User: The target is cathepsin L from Taeniidae.

Target sequence: MQPARHRTARDGKCKFDRSKVVTKVSKFVKVPEKSEDQLKLSLAKVGPVSVAIDASSLGFMFYEKGIYQDNTCSENDLDHGVLVVGYDADKTRQKYWIVKNSWGEQWGQRGYIWMARDKGNMCGIATMASYPLI

Starting binder: VKIFDPNDEEDREKEDWAESLATKASKLYKKINDPDRSKKQKKSDKKIFKLVLKRIKKLGFVAIKEDDEFILVPLN

Computed backbone of the complex, before any changes:
């Protein structure tokens, strides 16, 4: 069960204050399902994109560095929300997504993971991608 | 004295990681106790289970078995 993070605007208890930062999100754009090409285009157009992945494997939980490749994760049974912030390729032309995880800087590469890109929508990274329309 | 603070982002991030590990620990515990799994498979499951529990502790928690699930309790 993923905890739902509901935003709740709360006044400070010291004074009445109307200067509060509230992000109004009226609509979301869904990236075409399971299309890593469309995910790449969306990143180039709007910046970071929210995605869900299957993060249930031990390889993910103990990831430290390098390009993560996992043949056991599901394209469809997603359980973890993360943020795709970019993409790149290494010197061997192996492509990857640059993903910010939510487990702090002690996990992975200062809180980031490089997930194999264009390798069959690995772990469902392009299955449920969206970004807000502001 | 460091006390777990659910409003602290770093503490919440460690808790989220540890919760994923606790879920995995619950699944491994079932495999270890499955009479249909071989002794060789269970030996491997036990090794991984210990590694998972050790990581939970490093994150500042201990996993306590409640019924069929592992529950996190902060170490301090």
């Amino acid at each position: 069960m993923q905890p739902a993070r509901h935003r709740t605007a709360r006044d400070g208890k010291c004074k009445f204050d109307r200067s509060k930062v509230v992000t109004k999100v009226s609509k979301f754009v869904k990236v075409p399902e399971k299309s890593e090409d469309q995910l790449k285009l969306s990143l180039a157009k709007v910046g970071p994109v929210s995605v869900a992945i299957d993060a249930s494997s031990l390889g993910f939980m103990f990831y430290e560095k390098g390009i993560y490749q996992d043949n056991t994760c599901s394209e469809n049974d997603l359980d973890h929300g993360v943020l795709v912030v970019g993409y790149d390729a290494d010197k061997t032309r192996q492509k990857y997504w640059i993903v910010k995880n939510s487990w702090g800087e002690q996990w992975g590469q200062r809180g980031y993971i490089w997930m194999a890109r264009d390798k069959g929508n690995m772990c469902g990274i392009a299955t449920m991608a969206s970004y807000p329309l502001i | 004295v460091k006390i777990f603070d659910p409003n602290d982002e770093e503490d919440r991030e460690k808790e989220d990681w540890a919760e994923s590990l606790a879920t995995k620990a619950s699944k491994l515990y079932k495999k270890i106790n499955d009479p249909d799994r071989s002794k060789k498979q269970k030996k491997s499951d036990k090794k991984i289970f210990k590694l998972v529990l050790k990581r939970i502790k490093k994150l500042g928690f201990v996993a306590i078995k409640e019924d069929d699930e592992f529950i996190l309790v902060p170490l301090n």

All structures and binding effects here are computed predictions, not measurements.

The first mutant is E13Q+L51E. Binder E13 rests on target S102, W103 and G104, while L51 grazes target F62. Which binds more tightly, mutant or starting design?

Model: The starting design is predicted to, so it remains the template. Both new residues keep the old contacts, but binder I48 loses target L58, which may explain the drop.

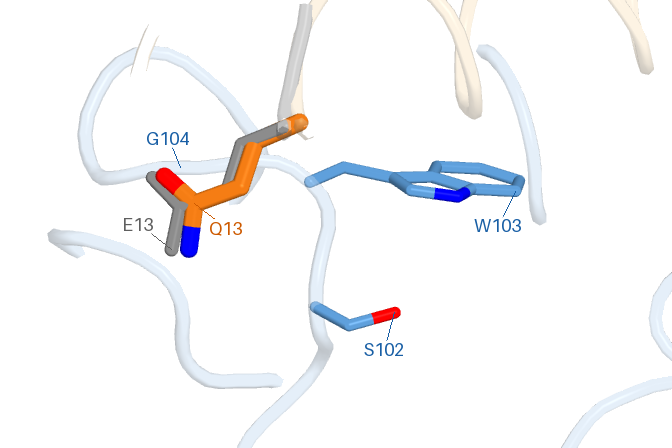
E13Q beside target S102, W103 and G104, with the old side chain gray, the new orange and target residues blue. Throughout, dashed lines are the polar contacts of just the one model drawn; the description keeps to bonds found in a majority of the models.

User: Does E13K+D16R+L21M make the binder stickier? In its first helix, E13 meets target S102–G104, D16 skims S102 and W103, and L21 lies against M61 and F62.

Model: No, far less sticky in the prediction, with no reliable placement. Two charge reversals and an altered hydrophobic contact are all possible causes.

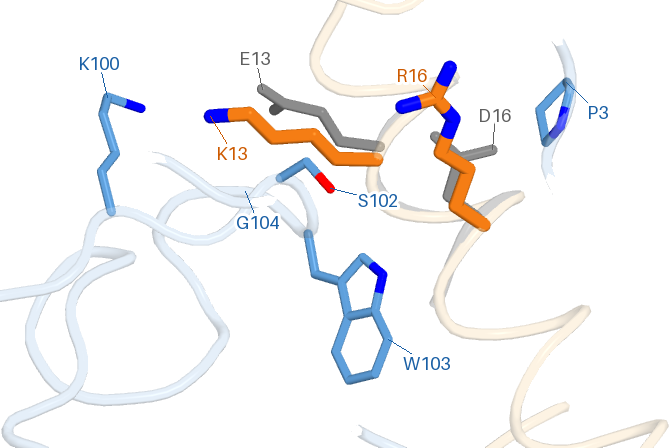
E13K+D16R overlaid on the template pose, near target S102, W103 and G104.

User: Is R12M+K14E+R55Q worse than the template? R12 has no lasting target contact, K14 brushes target Q106, and R55 leans on target F62.

Model: Yes, predicted to be far worse, and its position is uncertain. Arginine may cover the F62 ring better than glutamine, but the other replacements could matter too.

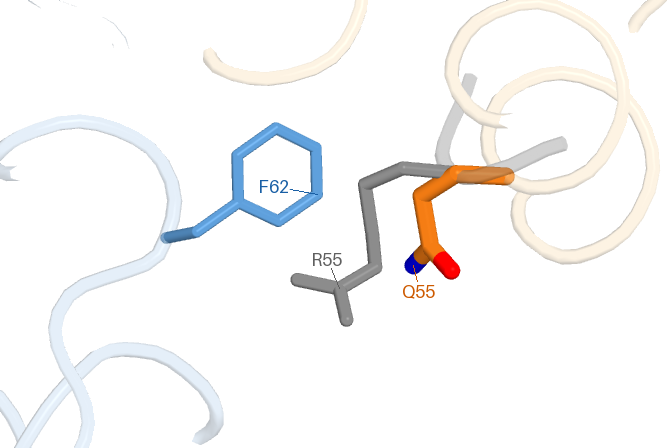
R55Q overlaid on the template pose, beside target F62.

User: In D16L+V52W, the old aspartate skims target S102 and W103, and the valine touches F62. Which binds more tightly?

Model: The template, by a wide predicted margin. The mutant finds no dependable pose, perhaps because tryptophan is too large for the valine's space.

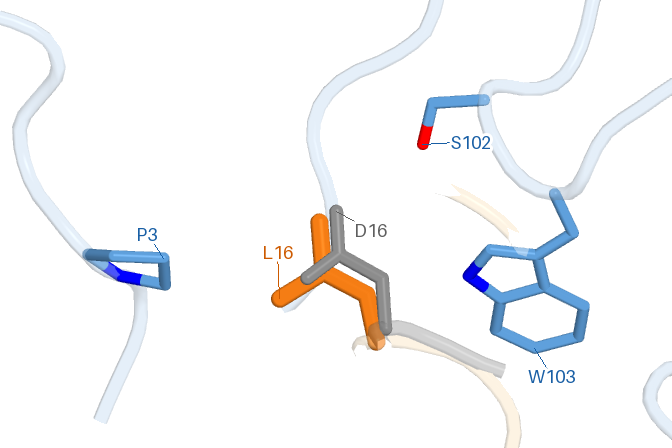
D16L overlaid on the template pose, near target P3, S102 and W103.

User: Does D16M+I48S make it stickier? D16 lies at the edge of target S102 and W103, and second-helix I48 sits on target L58.

Model: No, it is modelled as less sticky. M16 reaches target S102, but S48 hardly meets L58. The binder shifts, its E13 losing S102 and its V52 losing F62, and this thinner coverage probably hurts.

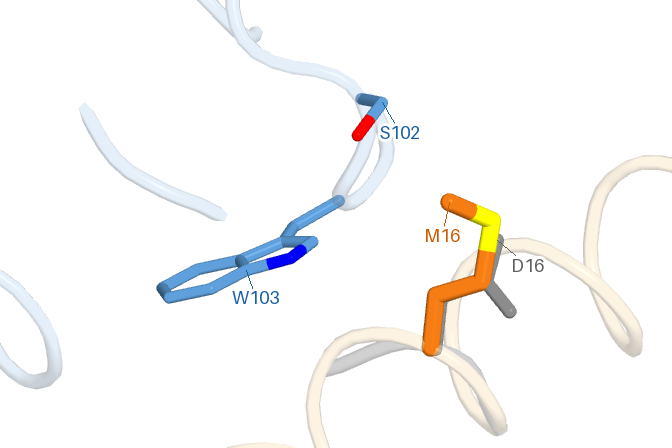
D16M near target S102 and W103, with the old binder overlaid on the new pose.

User: Is K24M+L51R worse? K24 hydrogen-bonds to the backbone of target S56 and touches L58 and M61, while L51 grazes F62.

Model: No, it is predicted to be better and becomes the template. In a shifted pose, M24 keeps target L58 and M61 without the hydrogen bond, and R51 settles against F62. An uncharged residue may suit that greasy patch, and arginine can lie along an aromatic ring, though the contributions are inseparable.

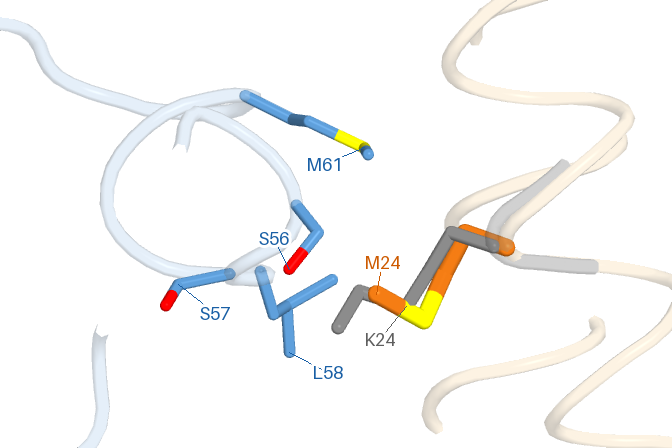
K24M near target S56, S57, L58 and M61, with the old binder overlaid on the new pose.

User: In E15M+W17Y, E15 has no stable target contact, while W17 hydrogen-bonds to the target M61 backbone and touches W103, Q106 and W107. Which binds more tightly?

Model: Neither; the predictions look equivalent, so the template stays. M15 remains out of contact. Y17 keeps the hydrogen bond and touches target M61, W103 and W107, suggesting another ring can serve. As the pose moves, binder E13 bonds to the target G104 backbone and binder L59 reaches target Q106.

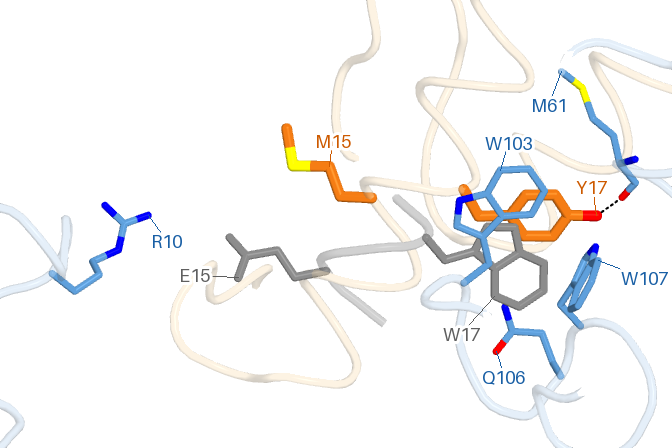
W17Y+E15M with target M61, W103, Q106 and W107.

User: Does W17F+S20T+M24Q make it stickier? W17 bonds to target M61 beside W103 and W107, S20 touches M61 and W103, and M24 covers L58 and M61.

Model: No, about equally sticky in the model. F17 loses the hydrogen bond but touches those same residues, and T20 and Q24 keep their partners. The shifted binder loses contact from E13 to target G104 and from L21 to F62. Its E10 gains target G104 and a bond to the E105 backbone, though near a like charge. These changes may cancel.

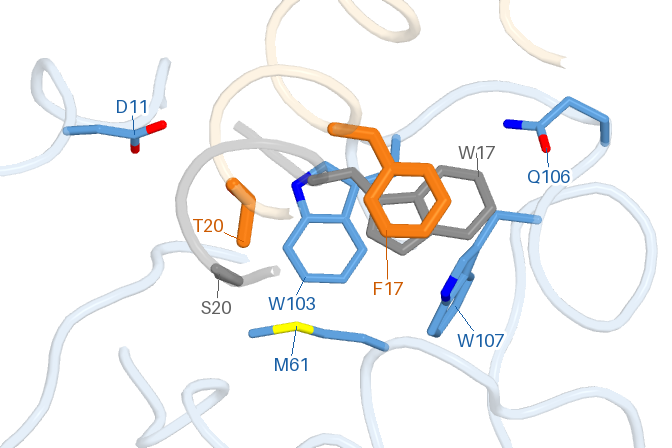
W17F+S20T with target M61, W103, Q106 and W107.

User: Is V1Q+E13Q+I48D worse? V1 sits in a loop without steady target contact, E13 rests on target S102–G104, and I48 on L58.

Model: No, it is predicted to be better and becomes the template. Q1 stays free, Q13 and D48 keep the same partners, and a shift brings binder M24 onto target S57. That may help, but the contacts explain little. Since E13Q also appears in the weaker E13Q+L51E, it cannot be credited alone.

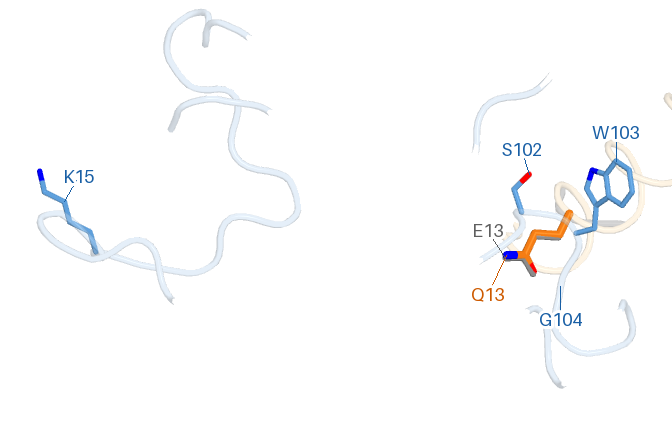
E13Q with target K15, S102, W103 and G104.

User: In K27F+R51G, K27 brushes target S56 and R51 lies against F62. Which binds more tightly?

Model: The template is predicted to, by far, and the mutant cannot be placed reliably. Glycine removes the side chain covering target F62 and may loosen the helix, although F27 could contribute.

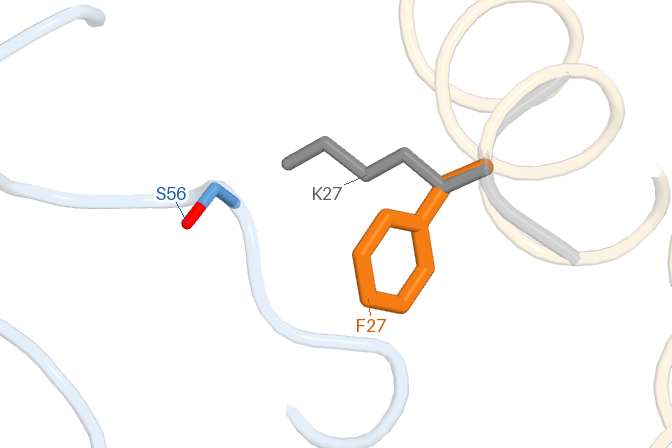
K27F overlaid on the template pose, beside target S56.

User: Does Q13M+K27Q+D48P make it stickier? Q13 meets target S102–G104, K27 skims S56, and D48 touches L58.

Model: No, it is expected to be far less sticky. M13 and P48 keep their contacts, and Q27 loses only a faint one, which hardly explains the drop. Proline may strain the binder's second helix.

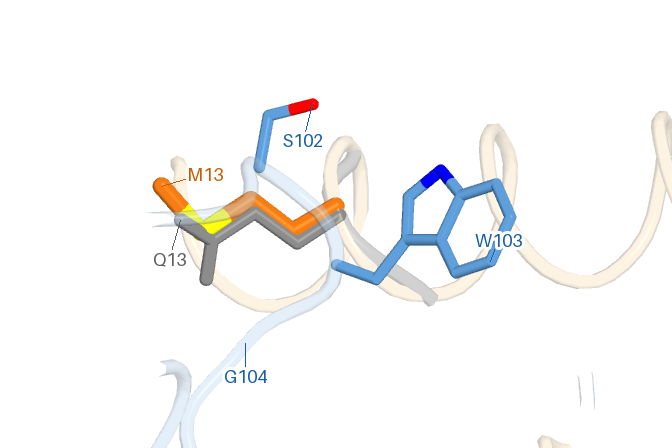
Q13M near target S102, W103 and G104, with the old binder overlaid on the new pose.

User: Is Q13M+S20V+R55V worse? Q13 lies along target S102–G104, S20 against M61 and W103, and R55 against F62.

Model: Yes, worse in the prediction. The new residues keep those partners, and binder E10 and K14 gain contacts along target G104–Q106. However, binder L21 loses F62 and M24 loses S57, which may outweigh the gains.

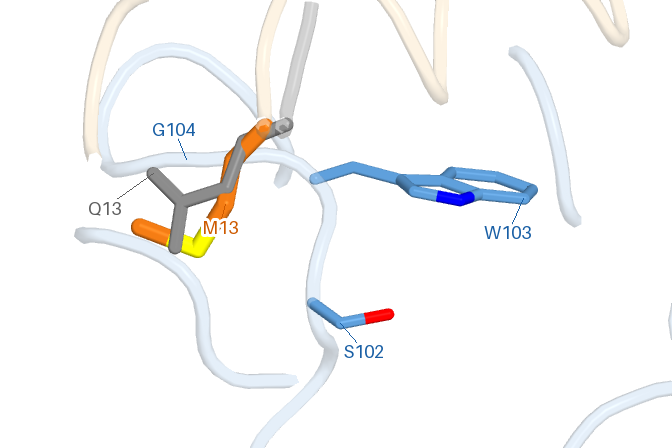
Q13M with target S102, W103 and G104.

User: In S20D+R55Q, S20 touches target M61 and W103, and R55 touches F62. Which binds more tightly?

Model: The predictions favor the template. Q55 still reaches target F62, but D20 keeps only W103. A charge probably sits poorly among these nonpolar groups, though the lost arginine may also matter.

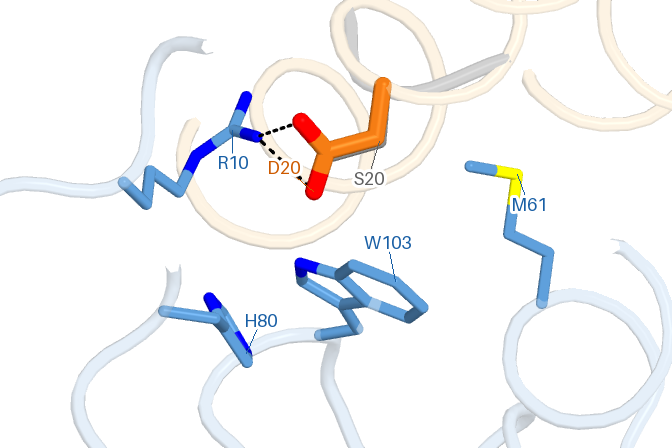
S20D near target M61, H80 and W103, with the old binder overlaid on the new pose.

User: Does D16E+W17E make it stickier? D16 grazes target S102 and W103, while W17 bonds to the M61 backbone and touches W103, Q106 and W107.

Model: No, it is modelled as far less sticky. E16 gains a hydrogen bond to target S102 and contact with W103, but E17 retains only W103, and binder S20 leaves M61 as the pose shifts. Losing the ring is the likely cost, since mutants with Y17 or F17 hold level.

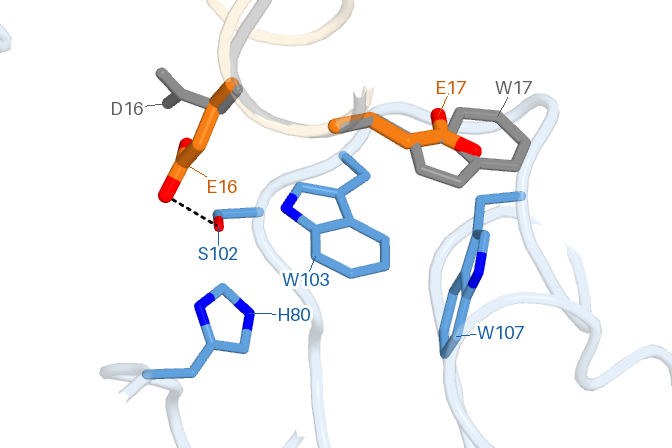
W17E+D16E near target S102, W103 and W107, with the old binder overlaid on the new pose.

User: Is L21F+R51Y worse? L21 nestles against target M61 and F62, and R51 also meets F62.

Model: Yes, predicted to be far worse, with no trustworthy pose. Two added rings may crowd target F62.

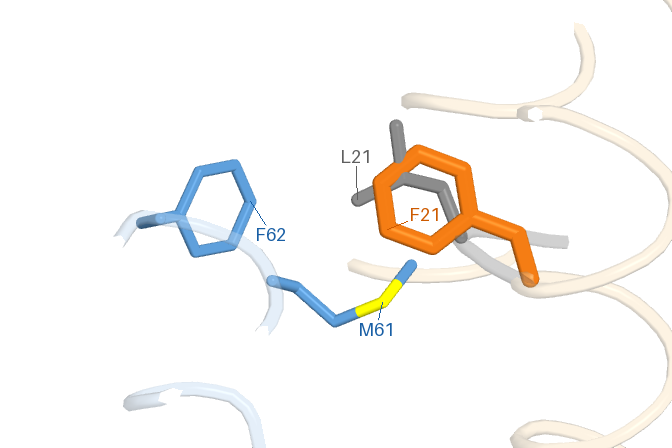
L21F with target M61 and F62.

User: In Q13N+L21E, Q13 rests on target S102–G104 and L21 on M61 and F62. Which binds more tightly?

Model: The template, by a large predicted margin; the mutant's placement is unresolved. Glutamate would put a charge against hydrophobic side chains, and the shorter asparagine may reach the target loop less well.

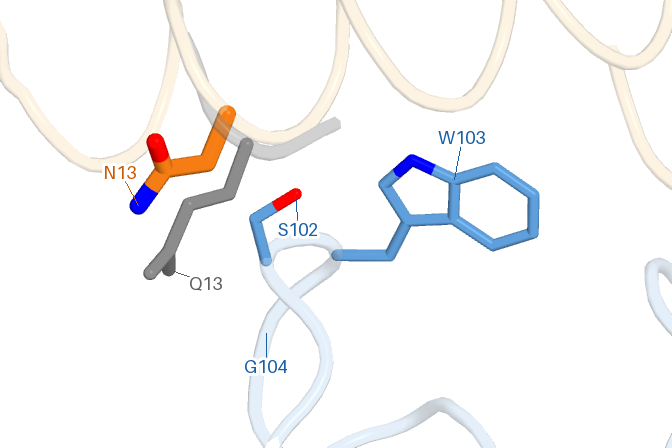
Q13N overlaid on the template pose, near target S102, W103 and G104.

User: Does D16S+M24W make it stickier? D16 skims target S102 and W103, and M24 covers S57, L58 and M61.

Model: No, less sticky in the model. S16 hydrogen-bonds to target W103, while W24 keeps methionine's partners and bonds to the S56 backbone. These contacts do not explain the loss, though the bulky ring may force the accompanying shift in pose.

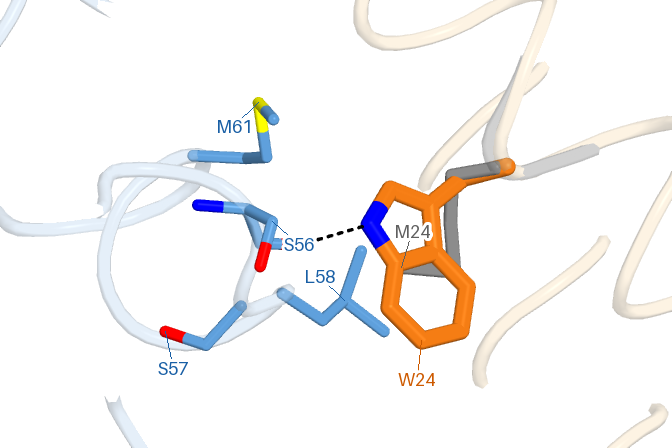
M24W near target S56, S57, L58 and M61, with the old binder overlaid on the new pose.

User: Is Q13V+R51L+R55L worse? Q13 touches target S102–G104, and both arginines lie against F62.

Model: Yes, predicted to be far worse, without a dependable pose. Leucines may fall short of the target F62 ring, and valine may fit the loop poorly.

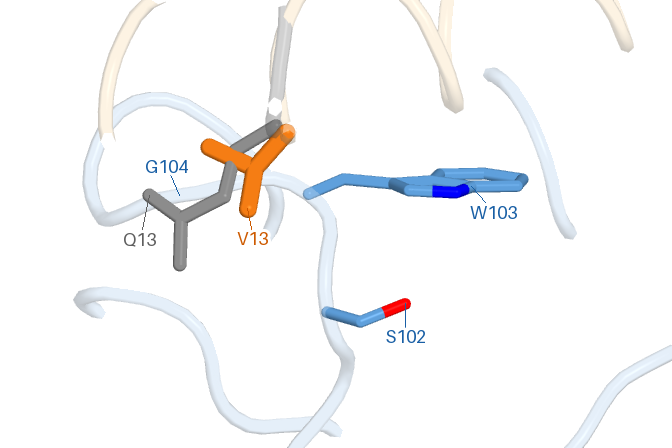
Q13V overlaid on the template pose, near target S102, W103 and G104.

User: Which design is best overall?

Model: The template carrying V1Q+E13Q+K24M+I48D+L51R. It is predicted to bind far better than the starting design, with a confidently modelled interface.

Its sequence: QKIFDPNDEEDRQKEDWAESLATMASKLYKKINDPDRSKKQKKSDKKDFKRVLKRIKKLGFVAIKEDDEFILVPLN

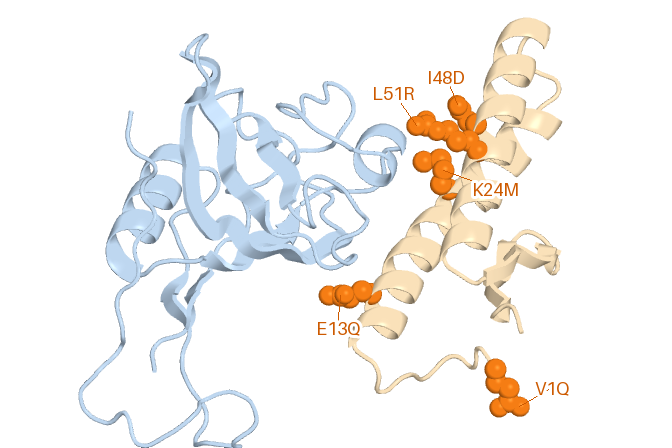
The whole final complex, with the target pale blue, the binder pale orange and side chains changed from the start as orange spheres.

User: What does this target want from a binder?

Model: The predictions favor two helices covering target L58, M61 and F62 and the loop around W103 and W107. On the binder's first helix, they favor an aromatic residue at 17, a small uncharged one at 20, leucine at 21, and methionine or possibly glutamine at 24. Glutamine at 13 lies along target S102–G104. On the second helix, R51, V52 and R55 gather around target F62, while position 48 touches L58 and need not be hydrophobic.

They disfavor acidic residues at binder positions 17, 20 and 21, bulky rings at 21, 24, 51 and 52, and proline or glycine in the second helix. Extra hydrogen bonds alone do not ensure better predicted binding. Because every mutant combines replacements, each of these preferences is an inference.